User: What is the target, and where does the nanobody sit?

Target sequence: MARISSDPLMVGRVIGDVVDNCLQAVKMTVTYNSDKQVYNGHELFPSVVTYKPKVEVHGGDMRSFFTLVMTDPDVPGPSDPYLREHLHWIVTDIPGTTDVSFGKEIIGYEMPRPNIGIHRFVYLLFKQTRRGSVVSVPSYRDQFNTREFAHENDLGLPVAAVFFNCQRETAARRR

Starting nanobody: QVQLVESGGGLVQPGRSLRLSCAASGYTLSNAYMAWYRQAPGKQRELVASITRKGKAKYADSVKGRFTISRDNGKNTVYLQMNSLKPEDTAVYYCNVNGNPYWGQGTQVTVSS

The predicted pose of the binder on its target:
């Protein structure tokens, strides 16, 4: 019998499908529309997540810098994700104790537009070795690989992660 | 769908070397983020080595300095050179396009006197 974990990142297969582990050393909060905080495994409508959220980093200090990645591992759909992953957002050089608006946006926020099935939208926070250390940037959003991006930029394992589920709005409302 | 075939395993004495190969049909491995994993009986599958599309390699602490991951673009093959093998390296070794949910049968490496 396989071991069963109560960690929502394990249950939701974010650990496994996107990253090998999460250190959970820093608290990150992601809030859409000023009042809709993202919780692991909860569903949000595409209309709720149209615009970039506030992403707060509760940890580190002003001398620590973080990279935020938002990615969809379930493209074109969760049952056969042969285009895994689709990159939705990268912000680098986010100072500790601040939020994403203080960072450098290198890949702009792209709203979720899932069409086939329920997709996971994963936020990952990495601690940088120093300000400006992320120099290997993706040239496209399709077939993005979070592990590879972290590897190339010496980001190690993520220090925080959270994900939400999202499906096509008309399908979500009929349920 | 990526189908990967591992080969090159075998039974060897401690201190010896093996070279594992990873090949695919209908897929270009030199354009992929590749990893080698291993799984001993009763244990979880663990990452051994990985190599990015740009050629940057990383290794588990237990194999650093002994194992080398490499790519041969001319042969569409990814290798794991395993030197100074130890009994604790005994496992089934798998290559994988990192993030791909499909696993092959792997290749058995047994290090025993």
């Amino acid at each position: 019998m396989a071991r069963i974990s109560s960690d929502p990142l394990m249950v939701g297969r974010v650990i496994g499908d996107v990253v090998d582990n999460c250190l959970q050393a820093v608290k990150m909060t992601v809030t859409y529309n000023s009042d809709k905080q993202v919780y692991n495994g909860h569903e949000l409508f595409p209309s709720v997540v149209t615009y970039k959220p506030k992403v707060e980093v509760h940890g580190g200090d002003m001398r620590s810098f973080f990279t935020l990645v938002m990615t969809d591992p379930d493209v074109p759909g969760p049952s056969d994700p042969y285009l895994r992953e689709h990159l939705h957002w990268i912000v680098t050089d986010i100072p500790g104790t601040t939020d994403v608006s203080f960072g450098k946006e290198i890949i702009g926020y792209e709203m979720p537009r899932p069409n086939i099935g329920i997709h996971r939208f994963v936020y990952l926070l990495f601690k940088q070795t120093r300000r400006g250390s992320v120099v290997s940037v993706p040239s496209y959003r399709d077939q993005f690989n979070t592990r590879e991006f972290a590897h190339e930029n010496d980001l190690g394992l993520p220090v925080a992660a959270v994900f939400f589920n999202c499906q096509r709005e008309t399908a979500a409302r009929r349920r | 769908q990526v189908q990967l075939v591992e080969s090159g395993g075998g039974l060897v004495q401690p201190g010896r070397s093996l070279r594992l190969s990873c090949a695919a049909s209908g897929y270009t491995l030199s354009n992929a983020y590749m990893a080698w994993y291993r799984q001993a009986p009763g244990k979880q599958r663990e990452l051994v080595a990985s190599i990015t599309r740009k050629g940057k390699a990383k290794y588990a602490d237990s194999v650093k300095g002994r194992f080398t991951i490499s790519r041969d673009n001319g042969k569409n093959t990814v290798y794991l050179q395993m030197n100074s093998l130890k009994p604790e390296d005994t496992a089934v070794y798998y290559c994988n396009v990192n993030g791909n949910p499909y696993w092959g049968q792997g290749t058995q490496v047994t290090v025993s006197s």

Model: The target is Protein CENTRORADIALIS-like from Arabidopsis thaliana. The site covers a helix carrying Arg147, Glu148, His151 and Glu152, plus nearby loops. The binder's Tyr33 and CDR2 meet the helix, while CDR3 reaches target Asn145 and Asp80. All structures and binding changes here are computed, not measured in a laboratory. Numbering is sequential along each chain, and edits always concern the binder.

User: Assume p.Lys58Leu is introduced. Is binding predicted to drop?

Model: No, it is predicted to stay level. Either side chain at this CDR2 position rests against target His151, suggesting the charge is dispensable. Binder Tyr37, in the framework, gains a hydrogen bond to target Asp20, but the starting design remains the incumbent.

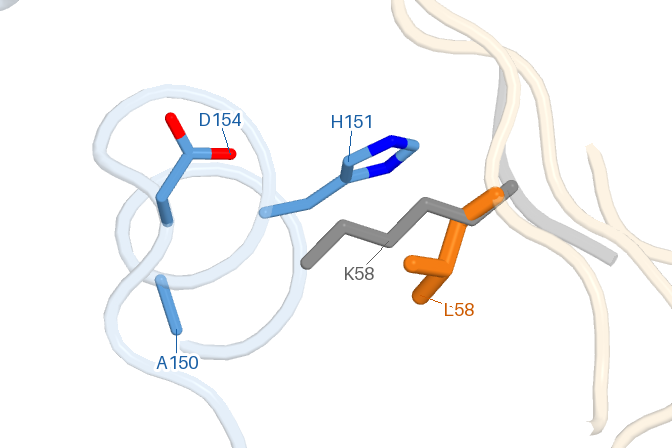
The p.Lys58Leu edit near target His151 and Asp154, with the old side chain gray, the new one orange and target residues blue. Each close-up shows one of several predicted models, with close polar atoms joined by dashes; the text goes by what most predictions agree on, which may be fewer bonds.

User: Quick check on p.Thr52Tyr: gain, loss, or wash?

Model: A large predicted loss. In CDR2, Thr52 fits against target Glu148, His151 and Glu152 and hydrogen-bonds to Glu152. The mutant cannot be placed reliably, plausibly because a ring is too bulky so close to the helix.

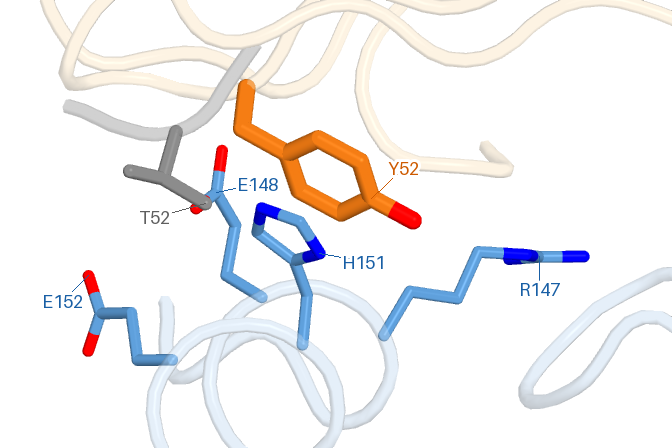
The p.Thr52Tyr edit near target Glu148, His151 and Glu152.

User: Does p.Met34Asn with p.Asn100Tyr give better affinity than the incumbent has?

Model: No, predicted affinity is about equal. Position 34 in CDR1 makes no lasting target contact either way. In CDR3, Tyr100 only grazes target Tyr82, adding little over the unengaged asparagine. Neither edit is kept.

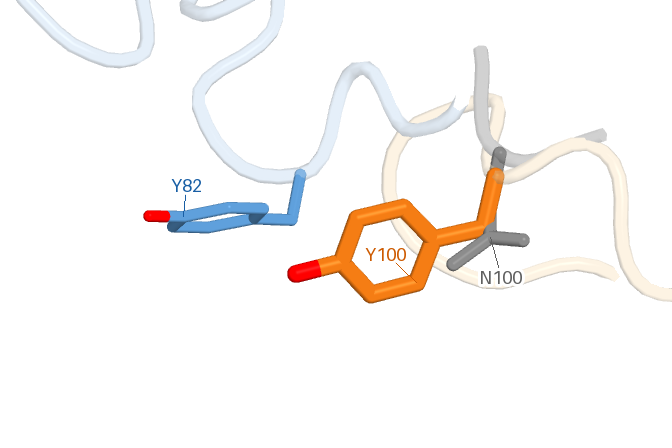
The p.Asn100Tyr edit near target Tyr82.

User: Can I order p.Ala57Ile with p.Asn100Tyr without losing binding?

Model: Yes, binding is expected to hold steady. Ile57 in CDR2 brushes target His151 as alanine does, and Tyr100 again skims target Tyr82. Binder Tyr37 engages target Asp20, while binder Tyr33 and Lys56 lose hydrogen bonds to His151, perhaps an even trade. The incumbent stays.

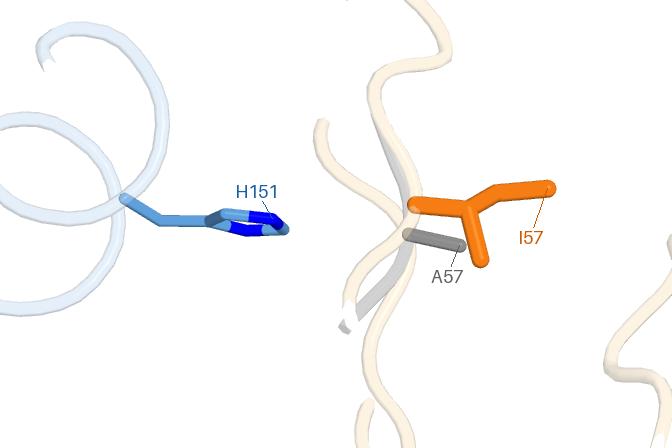
The p.Ala57Ile edit near target His151.

User: If we make p.Thr52Ala, do we lose affinity?

Model: Yes, predicted affinity falls. Alanine still touches target Glu152 but gives up the hydrogen bond to it and the packing against Glu148 and His151. Together with the tyrosine mutant, this suggests the position suits a compact side chain with a hydroxyl.

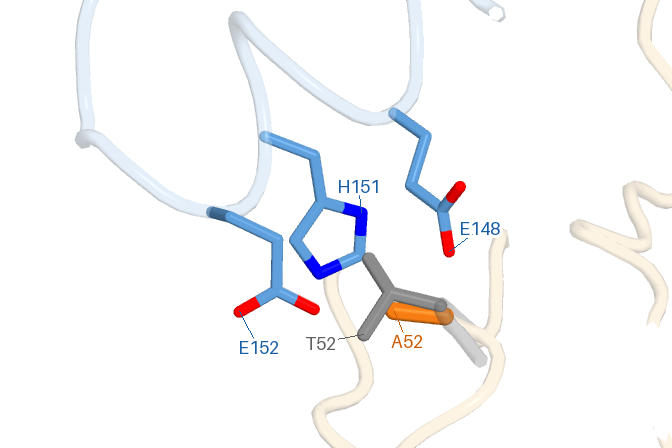
The p.Thr52Ala edit near target Glu148, His151 and Glu152.

User: Assume p.Gly99Lys is introduced. Is binding predicted to drop?

Model: Yes, it is predicted to drop sharply. Gly99 in CDR3 lightly touches target Arg84 and Arg147, and the mutant has no dependable bound arrangement. A long, positive side chain may be both crowded and repelled there.

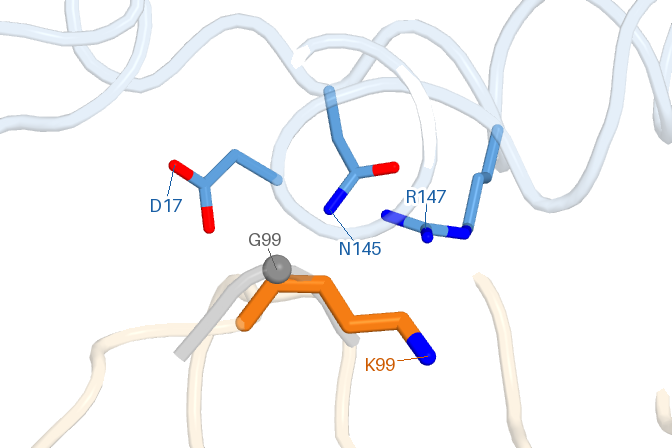
The p.Gly99Lys edit near target Asp17, Asn145 and Arg147.

User: Quick check on p.Asn31Lys, p.Lys58Leu and p.Asn100Tyr together: gain, loss, or wash?

Model: A predicted gain, and this mutant becomes the incumbent. Position 31 in CDR1 remains unengaged, and Leu58 keeps the contact with target His151. Tyr100 now lies against target Arg84 and hydrogen-bonds to the backbone of target Tyr82 and Arg84. Binder Tyr37 adds hydrogen bonds to target Asp20 and Arg147, though binder Tyr33 loses its bond to His151. The edits at 58 and 100 also appear in neutral mutants and Lys31 is untested alone, so no single edit earns the credit.

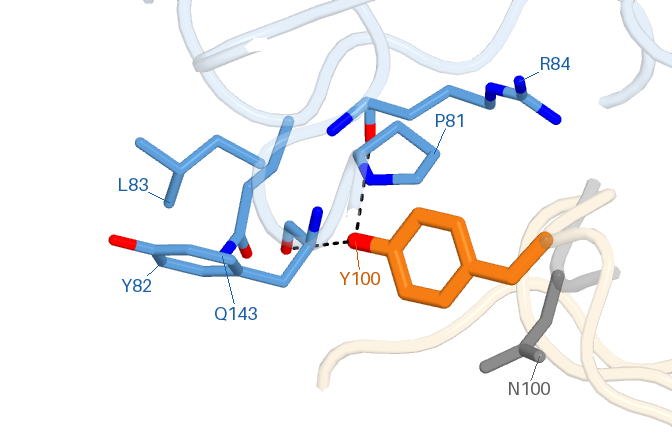
The p.Asn100Tyr edit near target Pro81, Tyr82 and Arg84.

User: Does p.Gly99Ser give better affinity than the incumbent has?

Model: Yes, much better predicted affinity. Serine keeps the backbone hydrogen bond that glycine makes to target Arg84 in the incumbent, and adds hydrogen bonds to target Asn145 and Arg147. A small, neutral hydroxyl group apparently reaches polar partners where lysine may not fit. The edit is carried forward.

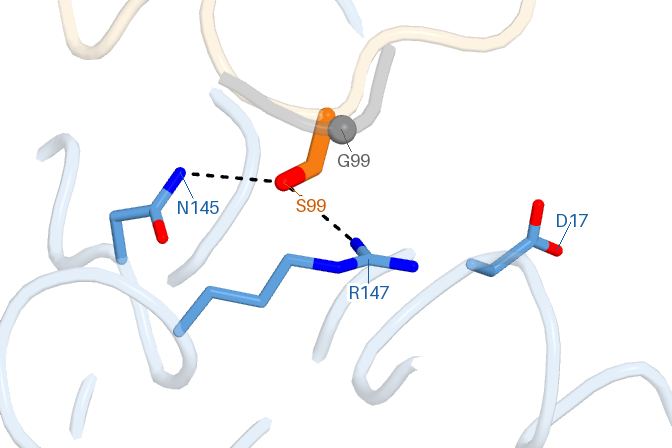
The p.Gly99Ser edit near target Asp17, Asn145 and Arg147.

User: Can I order p.Ala57Leu with p.Ser99Glu without losing binding?

Model: No, binding is expected to drop steeply. Position 57 keeps its backbone hydrogen bond to target His151. Glu99 trades serine's hydrogen bonds for a salt bridge with target Arg147, but presses against the target's likewise negative Glu85. Binder Asn98 and Tyr100 also lose hydrogen bonds. Repulsion and bulk at 99 are plausible causes, although Leu57 may contribute.

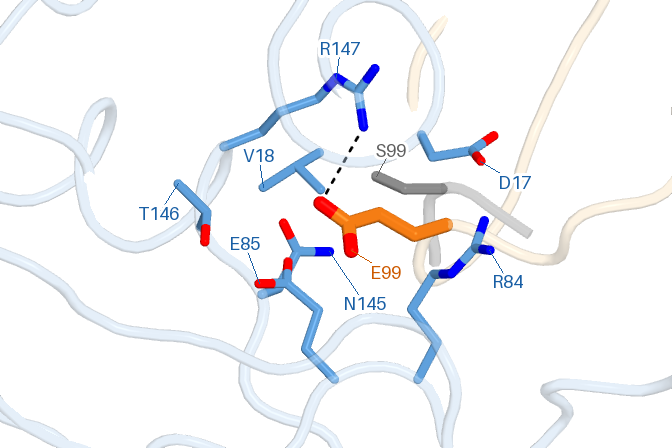
The p.Ser99Glu edit near target Arg84, Glu85, Asn145 and Arg147.

User: If we make p.Leu58Phe and p.Tyr102Trp, do we lose affinity?

Model: No, we are predicted to gain it. Phe58 leans on target His151 as leucine does. In CDR3, Trp102 exchanges tyrosine's hydrogen bond to target Asp80 for packing across Asp80, Pro81 and Tyr82. Broader aromatic surfaces may cover these patches better, though the edits' shares cannot be separated. Both join the incumbent.

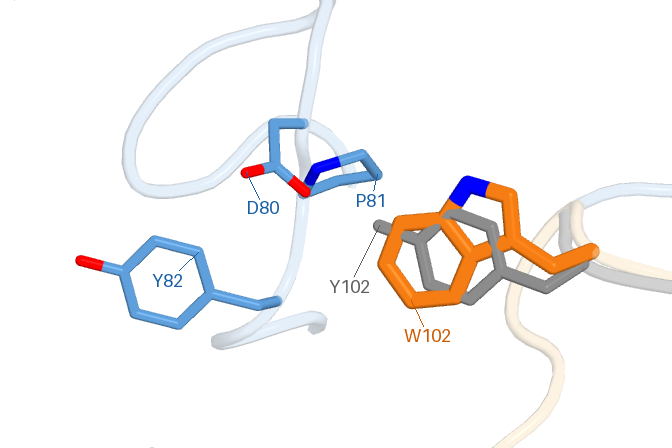
The p.Tyr102Trp edit near target Asp80, Pro81 and Tyr82.

User: Assume p.Tyr33Arg is introduced. Is binding predicted to drop?

Model: Yes, a large drop is predicted. Tyr33 in CDR1 lies across target Asn145, Arg147 and Glu148 and, in this incumbent, hydrogen-bonds to His151. Arginine keeps the packing, lacks that bond and puts positive charge beside Arg147, which probably repels it.

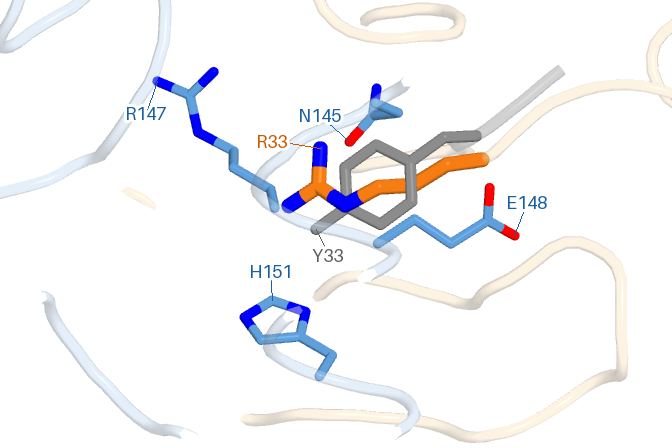
The p.Tyr33Arg edit near target Asn145, Arg147, Glu148 and His151.

User: Quick check on p.Phe58Ile with p.Pro101Ala: gain, loss, or wash?

Model: A heavy predicted loss. Ile58 still meets target His151, but Ala101 in CDR3 loses proline's contact with target Pro81. Binder Ser99, Tyr100 and Trp102 shed contacts too. Proline's rigid ring may hold the loop in shape, though removing the aromatic ring at 58 could also matter.

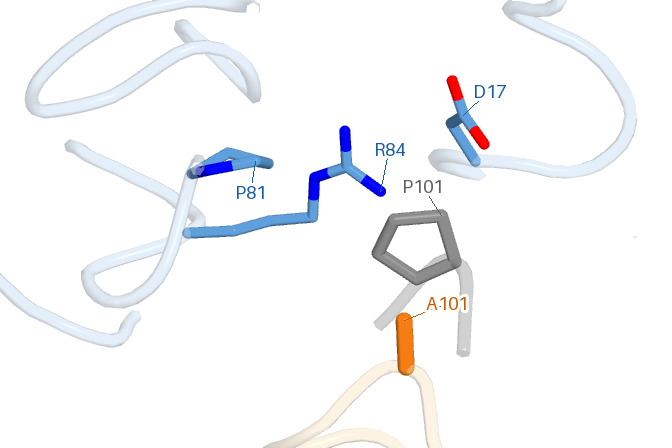
The p.Pro101Ala edit near target Asp17, Pro81 and Arg84.

User: Does p.Tyr33Phe with p.Pro101Gly give better affinity than the incumbent has?

Model: No, predicted affinity is far poorer. Phe33 preserves tyrosine's packing but has no hydroxyl for target His151. Gly101 lets go of target Pro81, and binder Ser99 and Tyr100 lose hydrogen bonds to the same target loop. A looser CDR3 again fits, but either edit could be responsible.

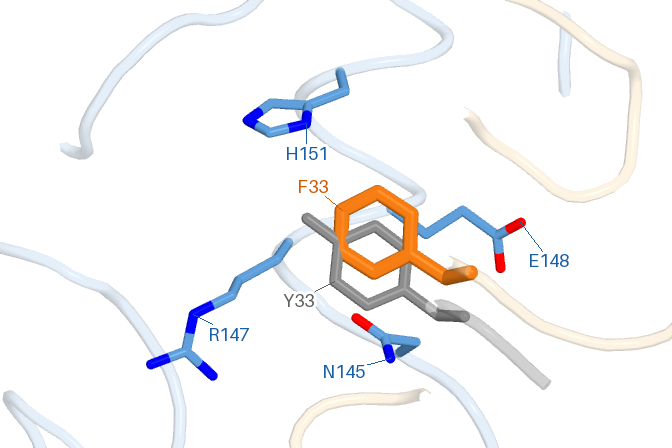
The p.Tyr33Phe edit near target Asn145, Arg147, Glu148 and His151.

User: Can I order p.Phe58Ile with p.Tyr100Asp without losing binding?

Model: No, binding is expected to fall greatly. Ile58 stays against target His151, while Asp100 loses tyrosine's hold on target Tyr82 and Arg84. A short carboxylate probably cannot replace the ring's reach and surface, even near an arginine. Both Ile58 mutants fare badly, however, so that edit may share the blame.

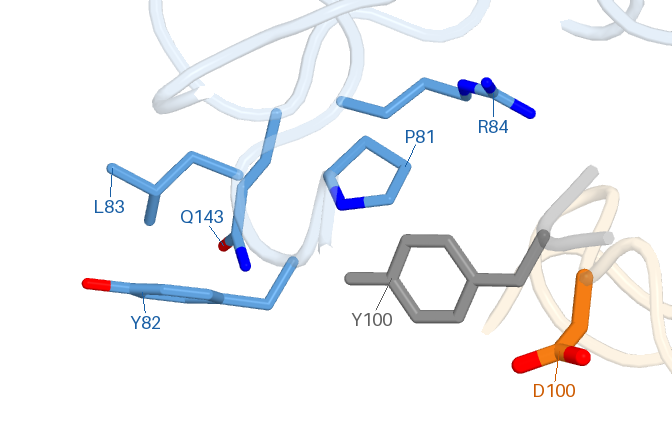
The p.Tyr100Asp edit near target Pro81, Tyr82 and Arg84.

User: If we make p.Arg53His and p.Tyr100His, do we lose affinity?

Model: Yes, computed affinity falls sharply. In CDR2, His53 still hydrogen-bonds to target Glu148 but lacks arginine's salt bridge there and its bond to the backbone of target Gln143. His100 retains only packing against target Tyr82, and binder Trp102 loses contact with target Pro81 and Tyr82. Shorter and mostly neutral, histidine may be a weak substitute at either position.

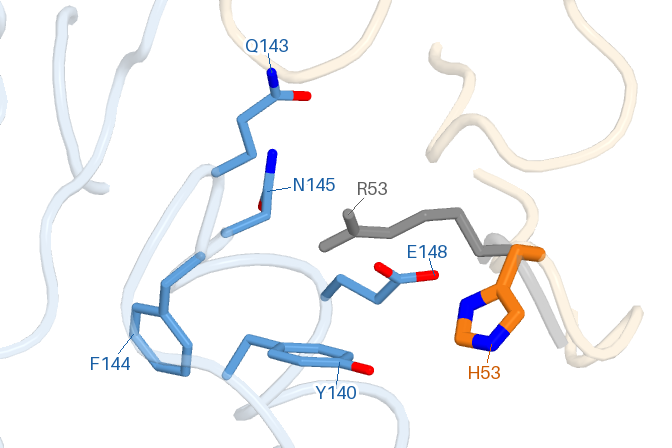
The p.Arg53His edit near target Tyr140, Gln143 and Glu148.

User: Which design comes out best overall?

Model: The incumbent carrying p.Asn31Lys, p.Lys58Phe, p.Gly99Ser, p.Asn100Tyr and p.Tyr102Trp. It is predicted to bind far better than the start, with a confidently modelled interface.

Its sequence: QVQLVESGGGLVQPGRSLRLSCAASGYTLSKAYMAWYRQAPGKQRELVASITRKGKAFYADSVKGRFTISRDNGKNTVYLQMNSLKPEDTAVYYCNVNSYPWWGQGTQVTVSS

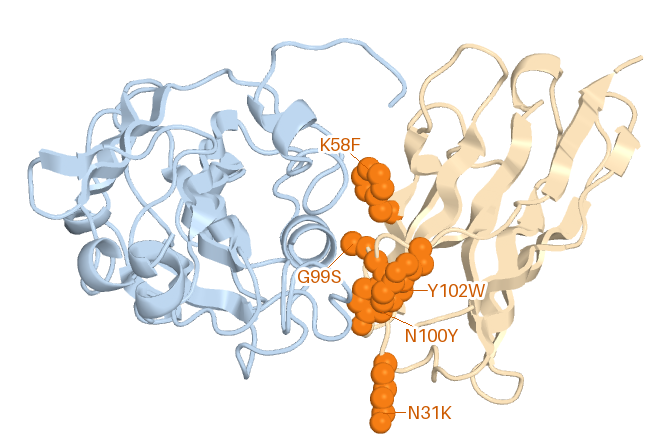
The final complex, with the target pale blue, the binder pale orange and side chains that differ from the start as orange spheres.

User: What does this target want from a binder?

Model: Along the helix, the predictions favor binder Tyr33 for packing and a hydrogen bond to target His151, compact Thr52 against target Glu152, and positive Arg53 opposite target Glu148. Binder Lys54 and Lys56 reach target Ser136 and Asp154 respectively, and binder Tyr37 links target Asp20 and Arg147, though these positions are never varied. Phenylalanine at binder position 58 appears to suit His151.

In CDR3, they favor small, polar Ser99, the clearest individual gain, followed by aromatic Tyr100, rigid Pro101 and broad Trp102 along the target loop from Asp80 to Arg84. Support for those three, and for binder Arg53 and Phe58, comes from combined edits.

The predictions disfavor tyrosine or alanine at binder position 52, positive charge at 33 and long, charged side chains at 99. Less certainly, they argue against isoleucine at 58, shortening 53 or 100, and removing the proline at 101.